# Side-chain swaps in a minibinder for a Roadblock/LAMTOR2 protein

A histidine sits in a loop of our target, a Roadblock/LAMTOR2 domain-containing protein from Nitrosopumilaceae. Its ring offers a binder both hydrogen bonds and a flat face to lean on, and nearby runs a helix that mixes oily and polar side chains.

The target sequence: MKDEIKVLSQIDKTSYVNLCKSILDLEQNIFFVGIINNHGRLVDFVKKQNKMTQSLESMDLDMICMQARLYMSMQSDHDENLGRFGHCITEREKTTMLTIPTIYGTVLVISSNEIDSKELIQKIFQVTDNSCFAQILNPC

The starting minibinder, 66 residues long: LTLKEIVERVLSKLDEDGADDLIHDIKDPNGVRVRAIAYREPDGVHINIAIFSPDGTVRYKSVLVQ

Folding the sequences together gives this model.
């Protein structure tokens, strides 16, 4: 029996969970990181299980992801005249949401309001651009 | 422009293009604009829709057509 085929099959699978974990670890106040594909589907995510994440379990993540993708598609219409879309920061009463296009898809980050959003975005760019994940061989 | 009409136009365009997915824009004479993202999955066609009214409101709908 040859197990080489099974190993190649696992290598062909793409998981962005490690990318999501790397982003989650950048800041203690982050409680959700997900990757949204071009269709607006949440393909991989990580979240903290603690007191701060109780509201996430009641959240309609599917609708949030769909809305984020639609919004970004509309912003991209203006790239020729306004320059390439960078990112979106949505500040809410309890949470801050970051929506960041990357080569892996759209990164969605949800955190408490007690963060430095500019600093966090720069750290996220370093993780996504510094390409320890550029060697991910199995796209989602 | 109704949700049913939006879905029918999106499905028609998807079939016409012979594609597995698309982004499609619809405008009506009353100034309503629509952007839809549609894609085929084993459970059917998923259509995610943003509807822009002339008064500046935006509504979102998600539809699964089986």
């Amino acid at each position: 029996m040859k197990d080489e085929i099974k190993v190649l099959s696992q290598i062909d699978k793409t998981s962005y969970v490690n990318l999501c974990k790397s982003i989650l670890d950048l800041e203690q106040n982050i409680f959700f990181v997900g990757i949204i594909n071009n269709h607006g589907r949440l393909v991989d995510f990580v979240k903290k299980q603690n007191k701060m994440t109780q509201s996430l379990e009641s959240m309609d993540l599917d609708m949030i992801c769909m809305q984020a993708r639609l919004y970004m598609s509309m912003q991209s219409d203006h790239d020729e005249n306004l320059g390439r879309f960078g990112h979106c920061i949505t500040e809410r009463e309890k949470t801050t949401m970051l929506t960041i296009p990357t080569i892996y898809g759209t990164v969605l980050v949800i955190s408490s309001n007690e963060i430095d959003s500019k600093e966090l975005i720069q750290k996220i760019f370093q993780v996504t651009d510094n390409s320890c994940f550029a060697q991910i061989l199995n796209p989602c | 422009l109704t949700l049913k009409e939006i879905v029918e136009r999106v499905l028609s365009k998807l079939d016409e293009d012979g594609a597995d997915d698309l982004i499609h824009d619809i405008k009506d004479p009353n100034g309503v604009r629509v952007r839809a993202i549609a894609y085929r999955e084993p459970d059917g066609v998923h259509i995610n829709i943003a509807i822009f009214s002339p008064d500046g409101t935006v509504r979102y709908k998600s539809v699964l057509v089986q």

The structures and binding outcomes here are all predictions, with no measured affinities behind them.

At the start, the binder's beta strands meet that histidine, His39, and the target helix from Met66 to Asp77. Each mutant makes one swap in the best design so far and is compared with it.

## Aspartate 25 to valine

What happens when the binder's first strand changes from aspartate 25 to valine? The mutant scores about level with the start. Neither side chain keeps up a contact with the target, so there is little to gain or lose, and the aspartate stays.

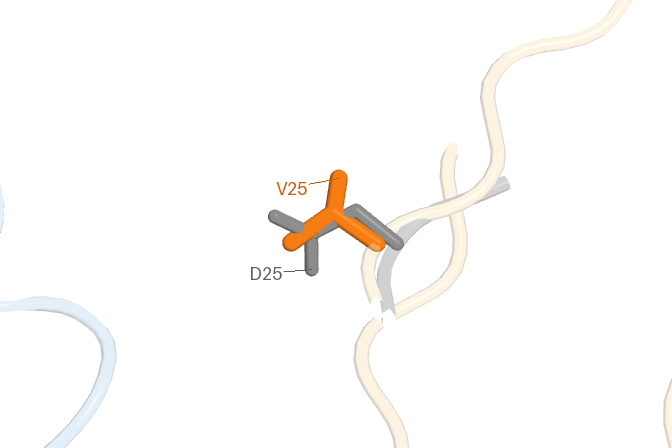
Aspartate 25 to valine, with the old side chain gray and the new one orange; target residues, blue in close-ups, are too distant to appear here. Each close-up shows one of several predicted models, with close polar atoms joined by dashes; a bond that most other predictions lack is treated as absent in the text.

## Alanine 50 to leucine

Is there room on the third strand to change alanine 50 to leucine? Predicted binding is far weaker. Alanine's methyl group rests against the target's Leu70, whereas the leucine mutant cannot be placed reliably on the target. The branched side chain may fit poorly against the helix, and it is dropped.

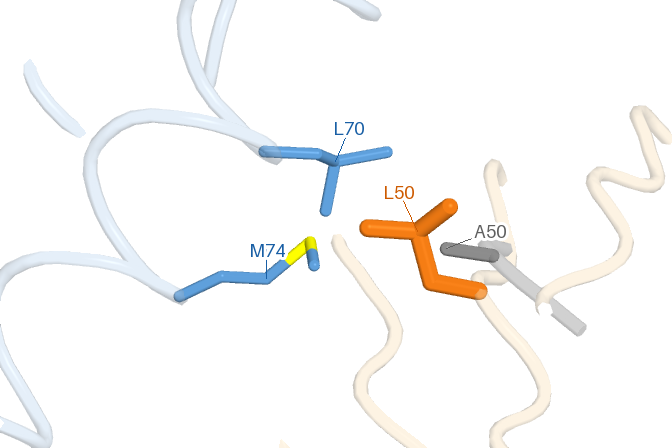
Alanine 50 to leucine, beside the target's Leu70 and Met74.

## Phenylalanine 52 to glutamine

How does phenylalanine 52 to glutamine fare, further along that strand? It comes out far ahead in the prediction and becomes the best design so far. The phenylalanine ring lies against the target's Met74, while glutamine has no lasting partner in this model. Losing a contact does not explain the gain, though a slimmer, more flexible side chain might let its neighbours settle better.

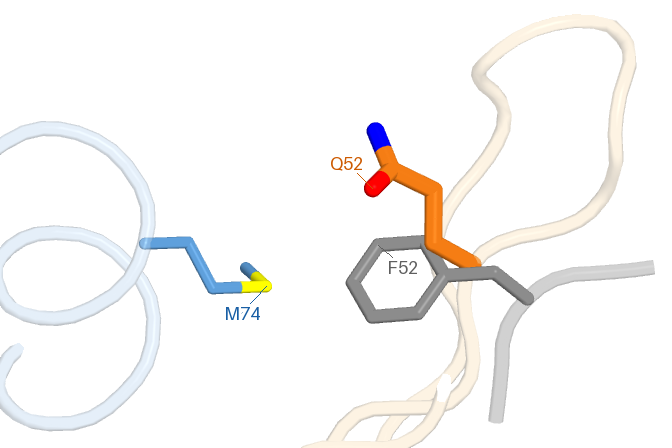
Phenylalanine 52 to glutamine, with the target's Met74.

## Arginine 35 to glutamine

What does arginine 35 to glutamine do on the second strand? It is predicted to impair binding severely. Arginine hydrogen-bonds to the backbone and side chain of the target's Ser73, lies along Ser73 and Met74, and forms a salt bridge with Asp77. Glutamine, shorter and uncharged, yields no trustworthy model of the complex, plausibly because it cannot sustain that network.

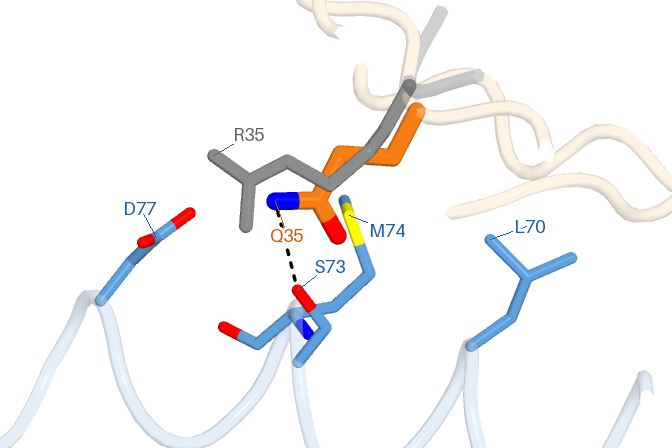
Arginine 35 to glutamine, facing the target's Leu70, Ser73, Met74 and Asp77.

## Arginine 35 to asparagine

Does arginine 35 to asparagine behave differently? This mutant also scores far below the best design so far. Asparagine touches the target's Met74 and hydrogen-bonds to Asp77, but the salt bridge and the bonds to Ser73 are gone. The binder's Asp25 also ends up near the target's Asp77, where the negative charges probably repel. Arginine stays.

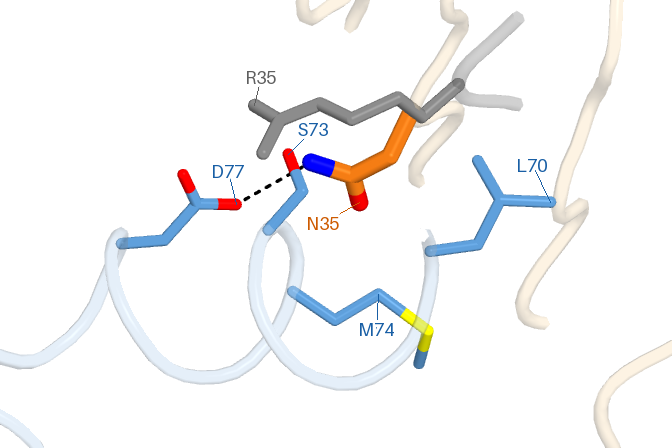
Arginine 35 to asparagine, with the target's Leu70, Ser73, Met74 and Asp77.

## Tyrosine 60 to asparagine

On the fourth strand, what follows from changing tyrosine 60 to asparagine? The mutant falls far behind in the prediction. Tyrosine spreads its ring over the target's Met66, Gln67 and Leu70, and with asparagine no convincing bound arrangement emerges. A small polar amide is probably poor cover for this largely oily patch.

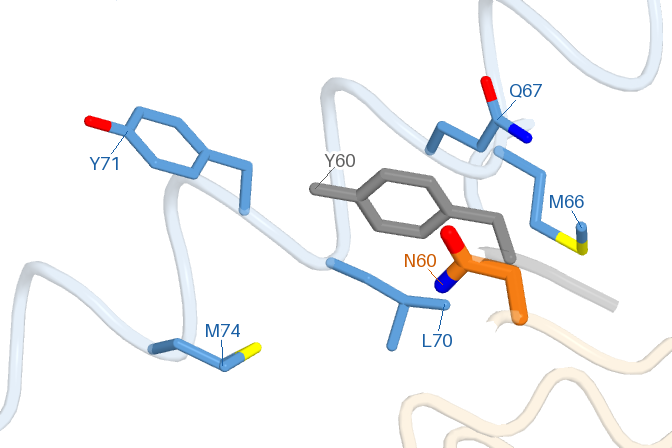
Tyrosine 60 to asparagine, near target residues including Met66, Gln67 and Leu70.

## Tyrosine 60 to phenylalanine

And tyrosine 60 to phenylalanine, which removes only the hydroxyl? Predicted binding is again far weaker, so tyrosine remains. Phenylalanine meets the same target residues, Met66, Gln67 and Leu70, which leaves the drop unexplained by the contacts. Taken together, the swaps here suggest that neither a ring nor a polar group is enough alone.

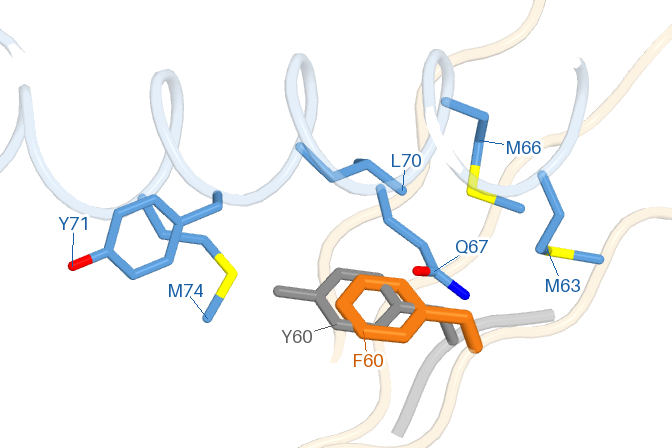
Tyrosine 60 to phenylalanine, among target residues including Met66, Gln67, Leu70 and Tyr71.

## Alanine 50 to tryptophan

How does the interface respond to alanine 50 to tryptophan? The mutant scores below the best design so far and is set aside. Alanine now touches the target's Leu70 and Met74, and the much larger tryptophan reaches no new partner. The loss is milder than with leucine, although that swap had a different parent design, so size alone may not be the issue.

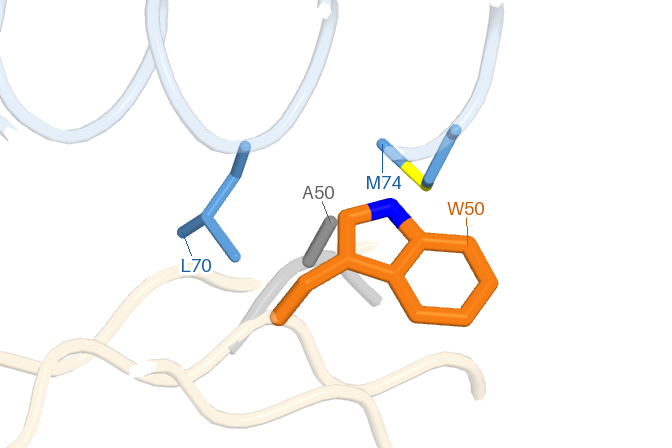
Alanine 50 to tryptophan, against the target's Leu70 and Met74.

## Aspartate 17 to leucine

What about aspartate 17 to leucine, in the binder's helix? This swap is predicted to improve binding and is carried forward. Aspartate has no stable target contact, while leucine just grazes the target's Ile5 and Val7, oily neighbours that should suit it better than they suit a charge.

Elsewhere, the binder's Arg9 gains a salt bridge to the target's Asp3, its Lys13 meets the target's Ile5, and its Asp21 hydrogen-bonds to the target backbone at Leu8. The benefit may come from this closer fit along the target's N-terminal segment.

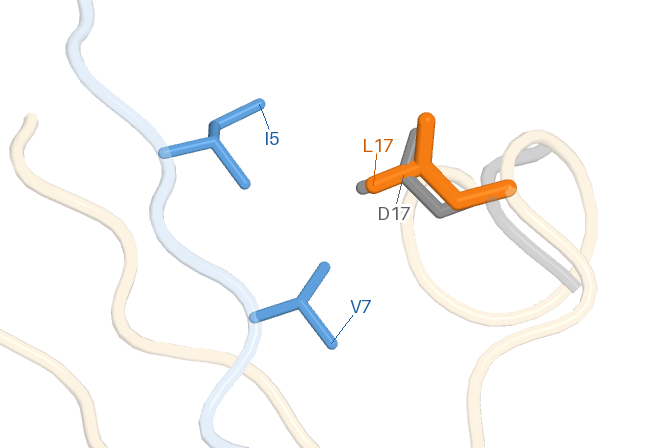
Aspartate 17 to leucine near the target's Ile5 and Val7, with the old binder overlaid on the new pose.

## Tyrosine 39 to proline

What is the effect of tyrosine 39 to proline in the second strand? Predicted binding is much weaker, and tyrosine stays. Its ring lies against the target's His39 and Arg41, whereas proline touches Met66 instead. Some contacts appear along the target helix, but the binder's Asp21 and Asn48 lose their hydrogen bonds to the target backbone. Proline lacks a backbone NH and may also distort the strand.

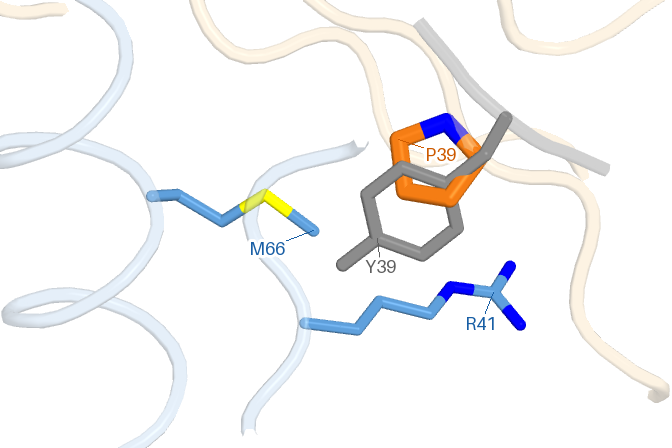
Tyrosine 39 to proline with the target's Arg41 and Met66, the old binder superimposed on the new pose.

## Isoleucine 37 to glutamate

Can the same strand take a charge, as in isoleucine 37 to glutamate? The mutant comes out far behind in the prediction. Isoleucine nestles among the target's His39, Arg69 and Leu70. Glutamate keeps only Leu70 of these and adds a hydrogen bond to Ser73, while the binder's first strand loses contacts with the target's Asp3, Ile5 and Leu8. Burying a charge here probably costs more than the new bond repays.

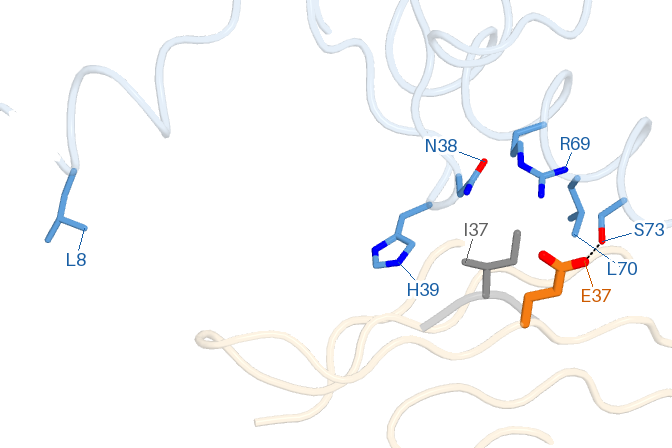
Isoleucine 37 to glutamate, amid target residues including His39, Arg69, Leu70 and Ser73.

## Isoleucine 23 to phenylalanine

Where does isoleucine 23 to phenylalanine, one oily residue for another, leave the design? It scores far below the best design so far. Isoleucine pairs its backbone with the target's Lys6 and sets its side chain against Leu8. The mutant has no dependable bound structure to inspect, but a rigid ring could crowd this strand pairing.

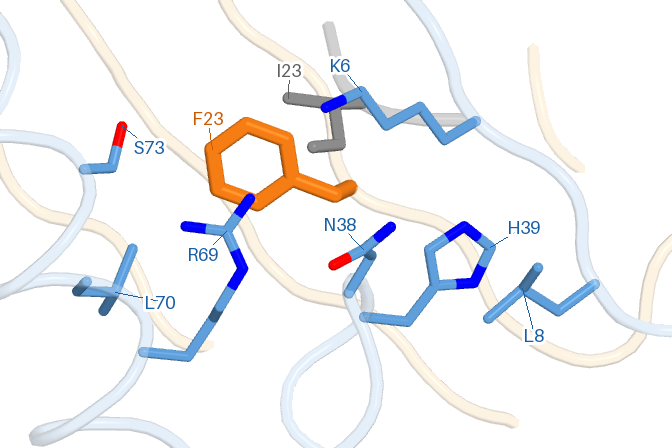
Isoleucine 23 to phenylalanine, with target residues including Lys6, Leu8 and His39.

## Arginine 35 to glutamine, with leucine 17

Does arginine 35 to glutamine play out differently now that the binder carries Leu17? It is still predicted to impair binding, though less sharply. Glutamine keeps a hydrogen bond to the target's Ser73 and finds the backbone of Met74, but gives up arginine's salt bridge to Asp77. As with asparagine, the binder's Asp25 comes close to that acid. The positive charge appears to matter, and arginine is retained.

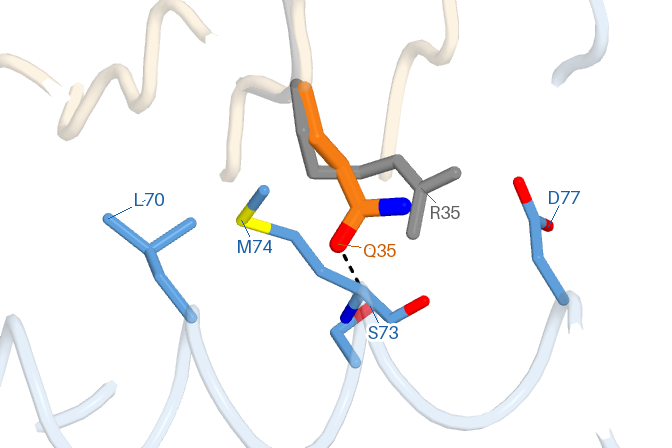
Arginine 35 to glutamine, opposite the target's Leu70, Ser73, Met74 and Asp77.

## Aspartate 25 to valine, with leucine 17

And how does aspartate 25 to valine do in this newer setting? Predicted binding is stronger, making this the best design so far. Position 25 now pairs backbone to backbone with the target's Glu4, which puts aspartate beside another negative charge. Valine, a residue well suited to strands, keeps the backbone bond and removes the likely repulsion.

Other contacts come and go, including a new hydrogen bond from the binder's His24 to the target's Asp3. The same swap probably made no difference earlier because this position had no steady hold on the target.

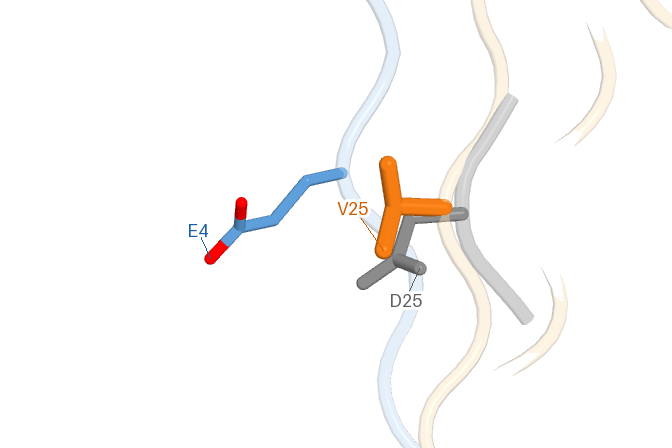
Aspartate 25 to valine, next to the target's Glu4.

## Leucine 1 to glutamate

Does leucine 1 to glutamate, at the binder's tip, make a difference? Predicted binding is about the same, so leucine stays. It touches the target's Met1, while glutamate finds no regular partner, and the binder's Asp28 lets go of that methionine too. These contacts at the chain end seem to contribute little.

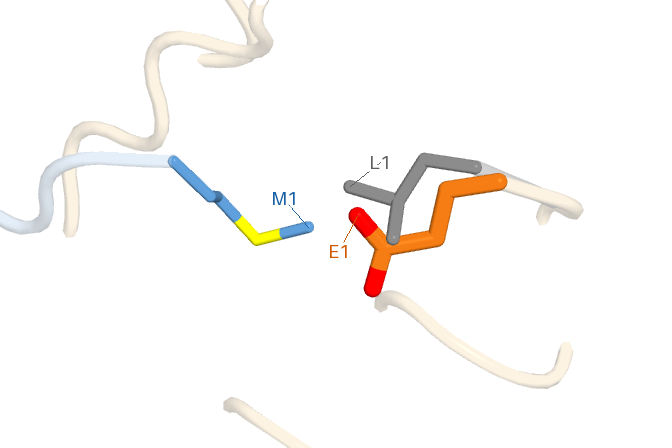
Leucine 1 to glutamate, by the target's Met1.

## Isoleucine 26 to threonine

What comes of isoleucine 26 to threonine in the first strand? The two designs come out roughly even in the prediction, and isoleucine is kept. Threonine preserves the contact with the target's Met1 and hydrogen-bonds to Asp3. However, the binder's His24 loses its own bond to that aspartate and its Ile23 parts from the target's Cys140, so the changes may cancel.

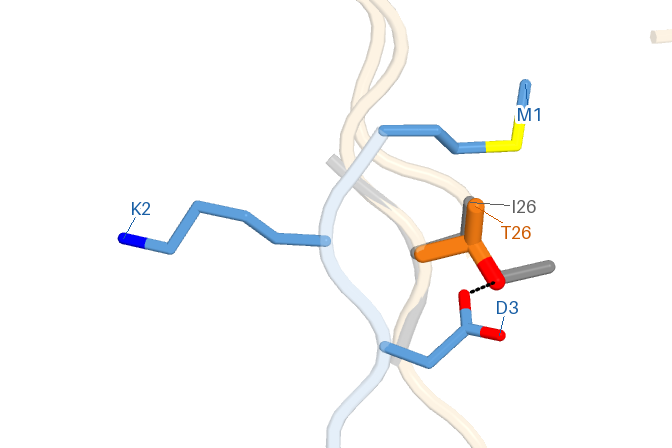
Isoleucine 26 to threonine, alongside the target's Met1, Lys2 and Asp3.

## Serine 62 to asparagine

How does serine 62 to asparagine fare on the fourth strand? It scores about the same as the best design so far and is not adopted. Serine only brushes the target's Met66, while asparagine sits more fully against it, and the binder's Asn48 regains a hydrogen bond to the target backbone at His39. Added contacts do not always mean stronger predicted binding.

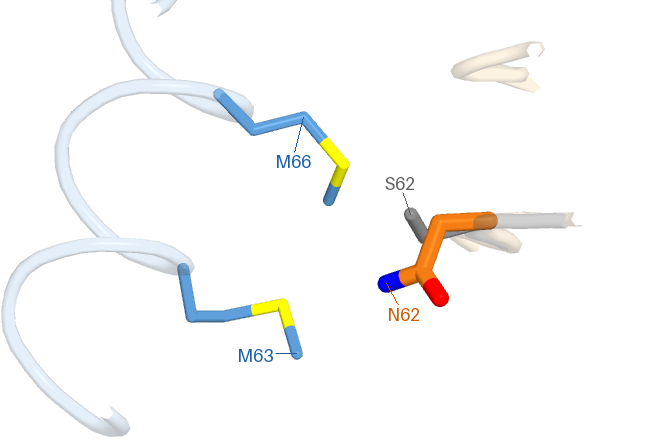
Serine 62 to asparagine, near the target's Met63 and Met66.

## The design and its target

The best design overall combines phenylalanine 52 to glutamine, aspartate 17 to leucine and aspartate 25 to valine. It scores far above the start and has a confidently modelled interface.

Its sequence: LTLKEIVERVLSKLDELGADDLIHVIKDPNGVRVRAIAYREPDGVHINIAIQSPDGTVRYKSVLVQ

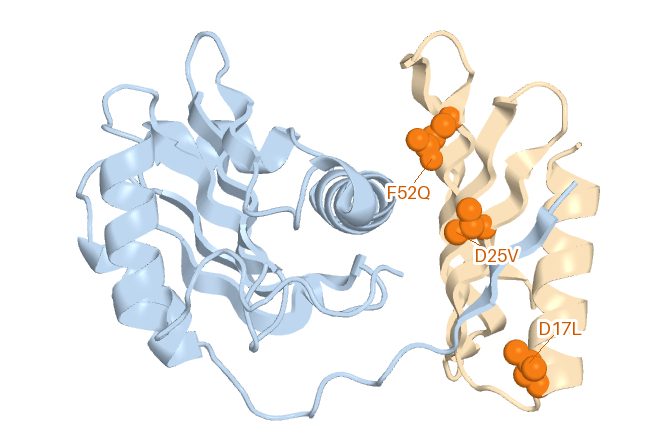
The whole final complex, with the target pale blue, the binder pale orange and the side chains that differ from the start as orange spheres.

Against the target's helix and histidine loop, the predictions favor a binder with Arg35 to reach the target's Ser73 and Asp77, oily Ile37 beside the target's Leu70, Tyr39 against the target's His39 and Arg41, and Tyr60, hydroxyl included, over the patch around the target's Met66. They also prefer small alanine at binder position 50 and glutamine over phenylalanine at 52.

Along the target's N-terminal strand, they favor backbone pairing through the binder's branched, nonpolar Ile23 and Val25, with Leu17 nearby. Binder positions 1, 26 and 62 tolerate the swaps tried. The things to avoid, by these predictions, are acids at binder positions 17 and 37, or at 25 once the strands pair; added bulk at 23 or 50; proline at 39; and giving up the arginine at 35 or the tyrosine at 60.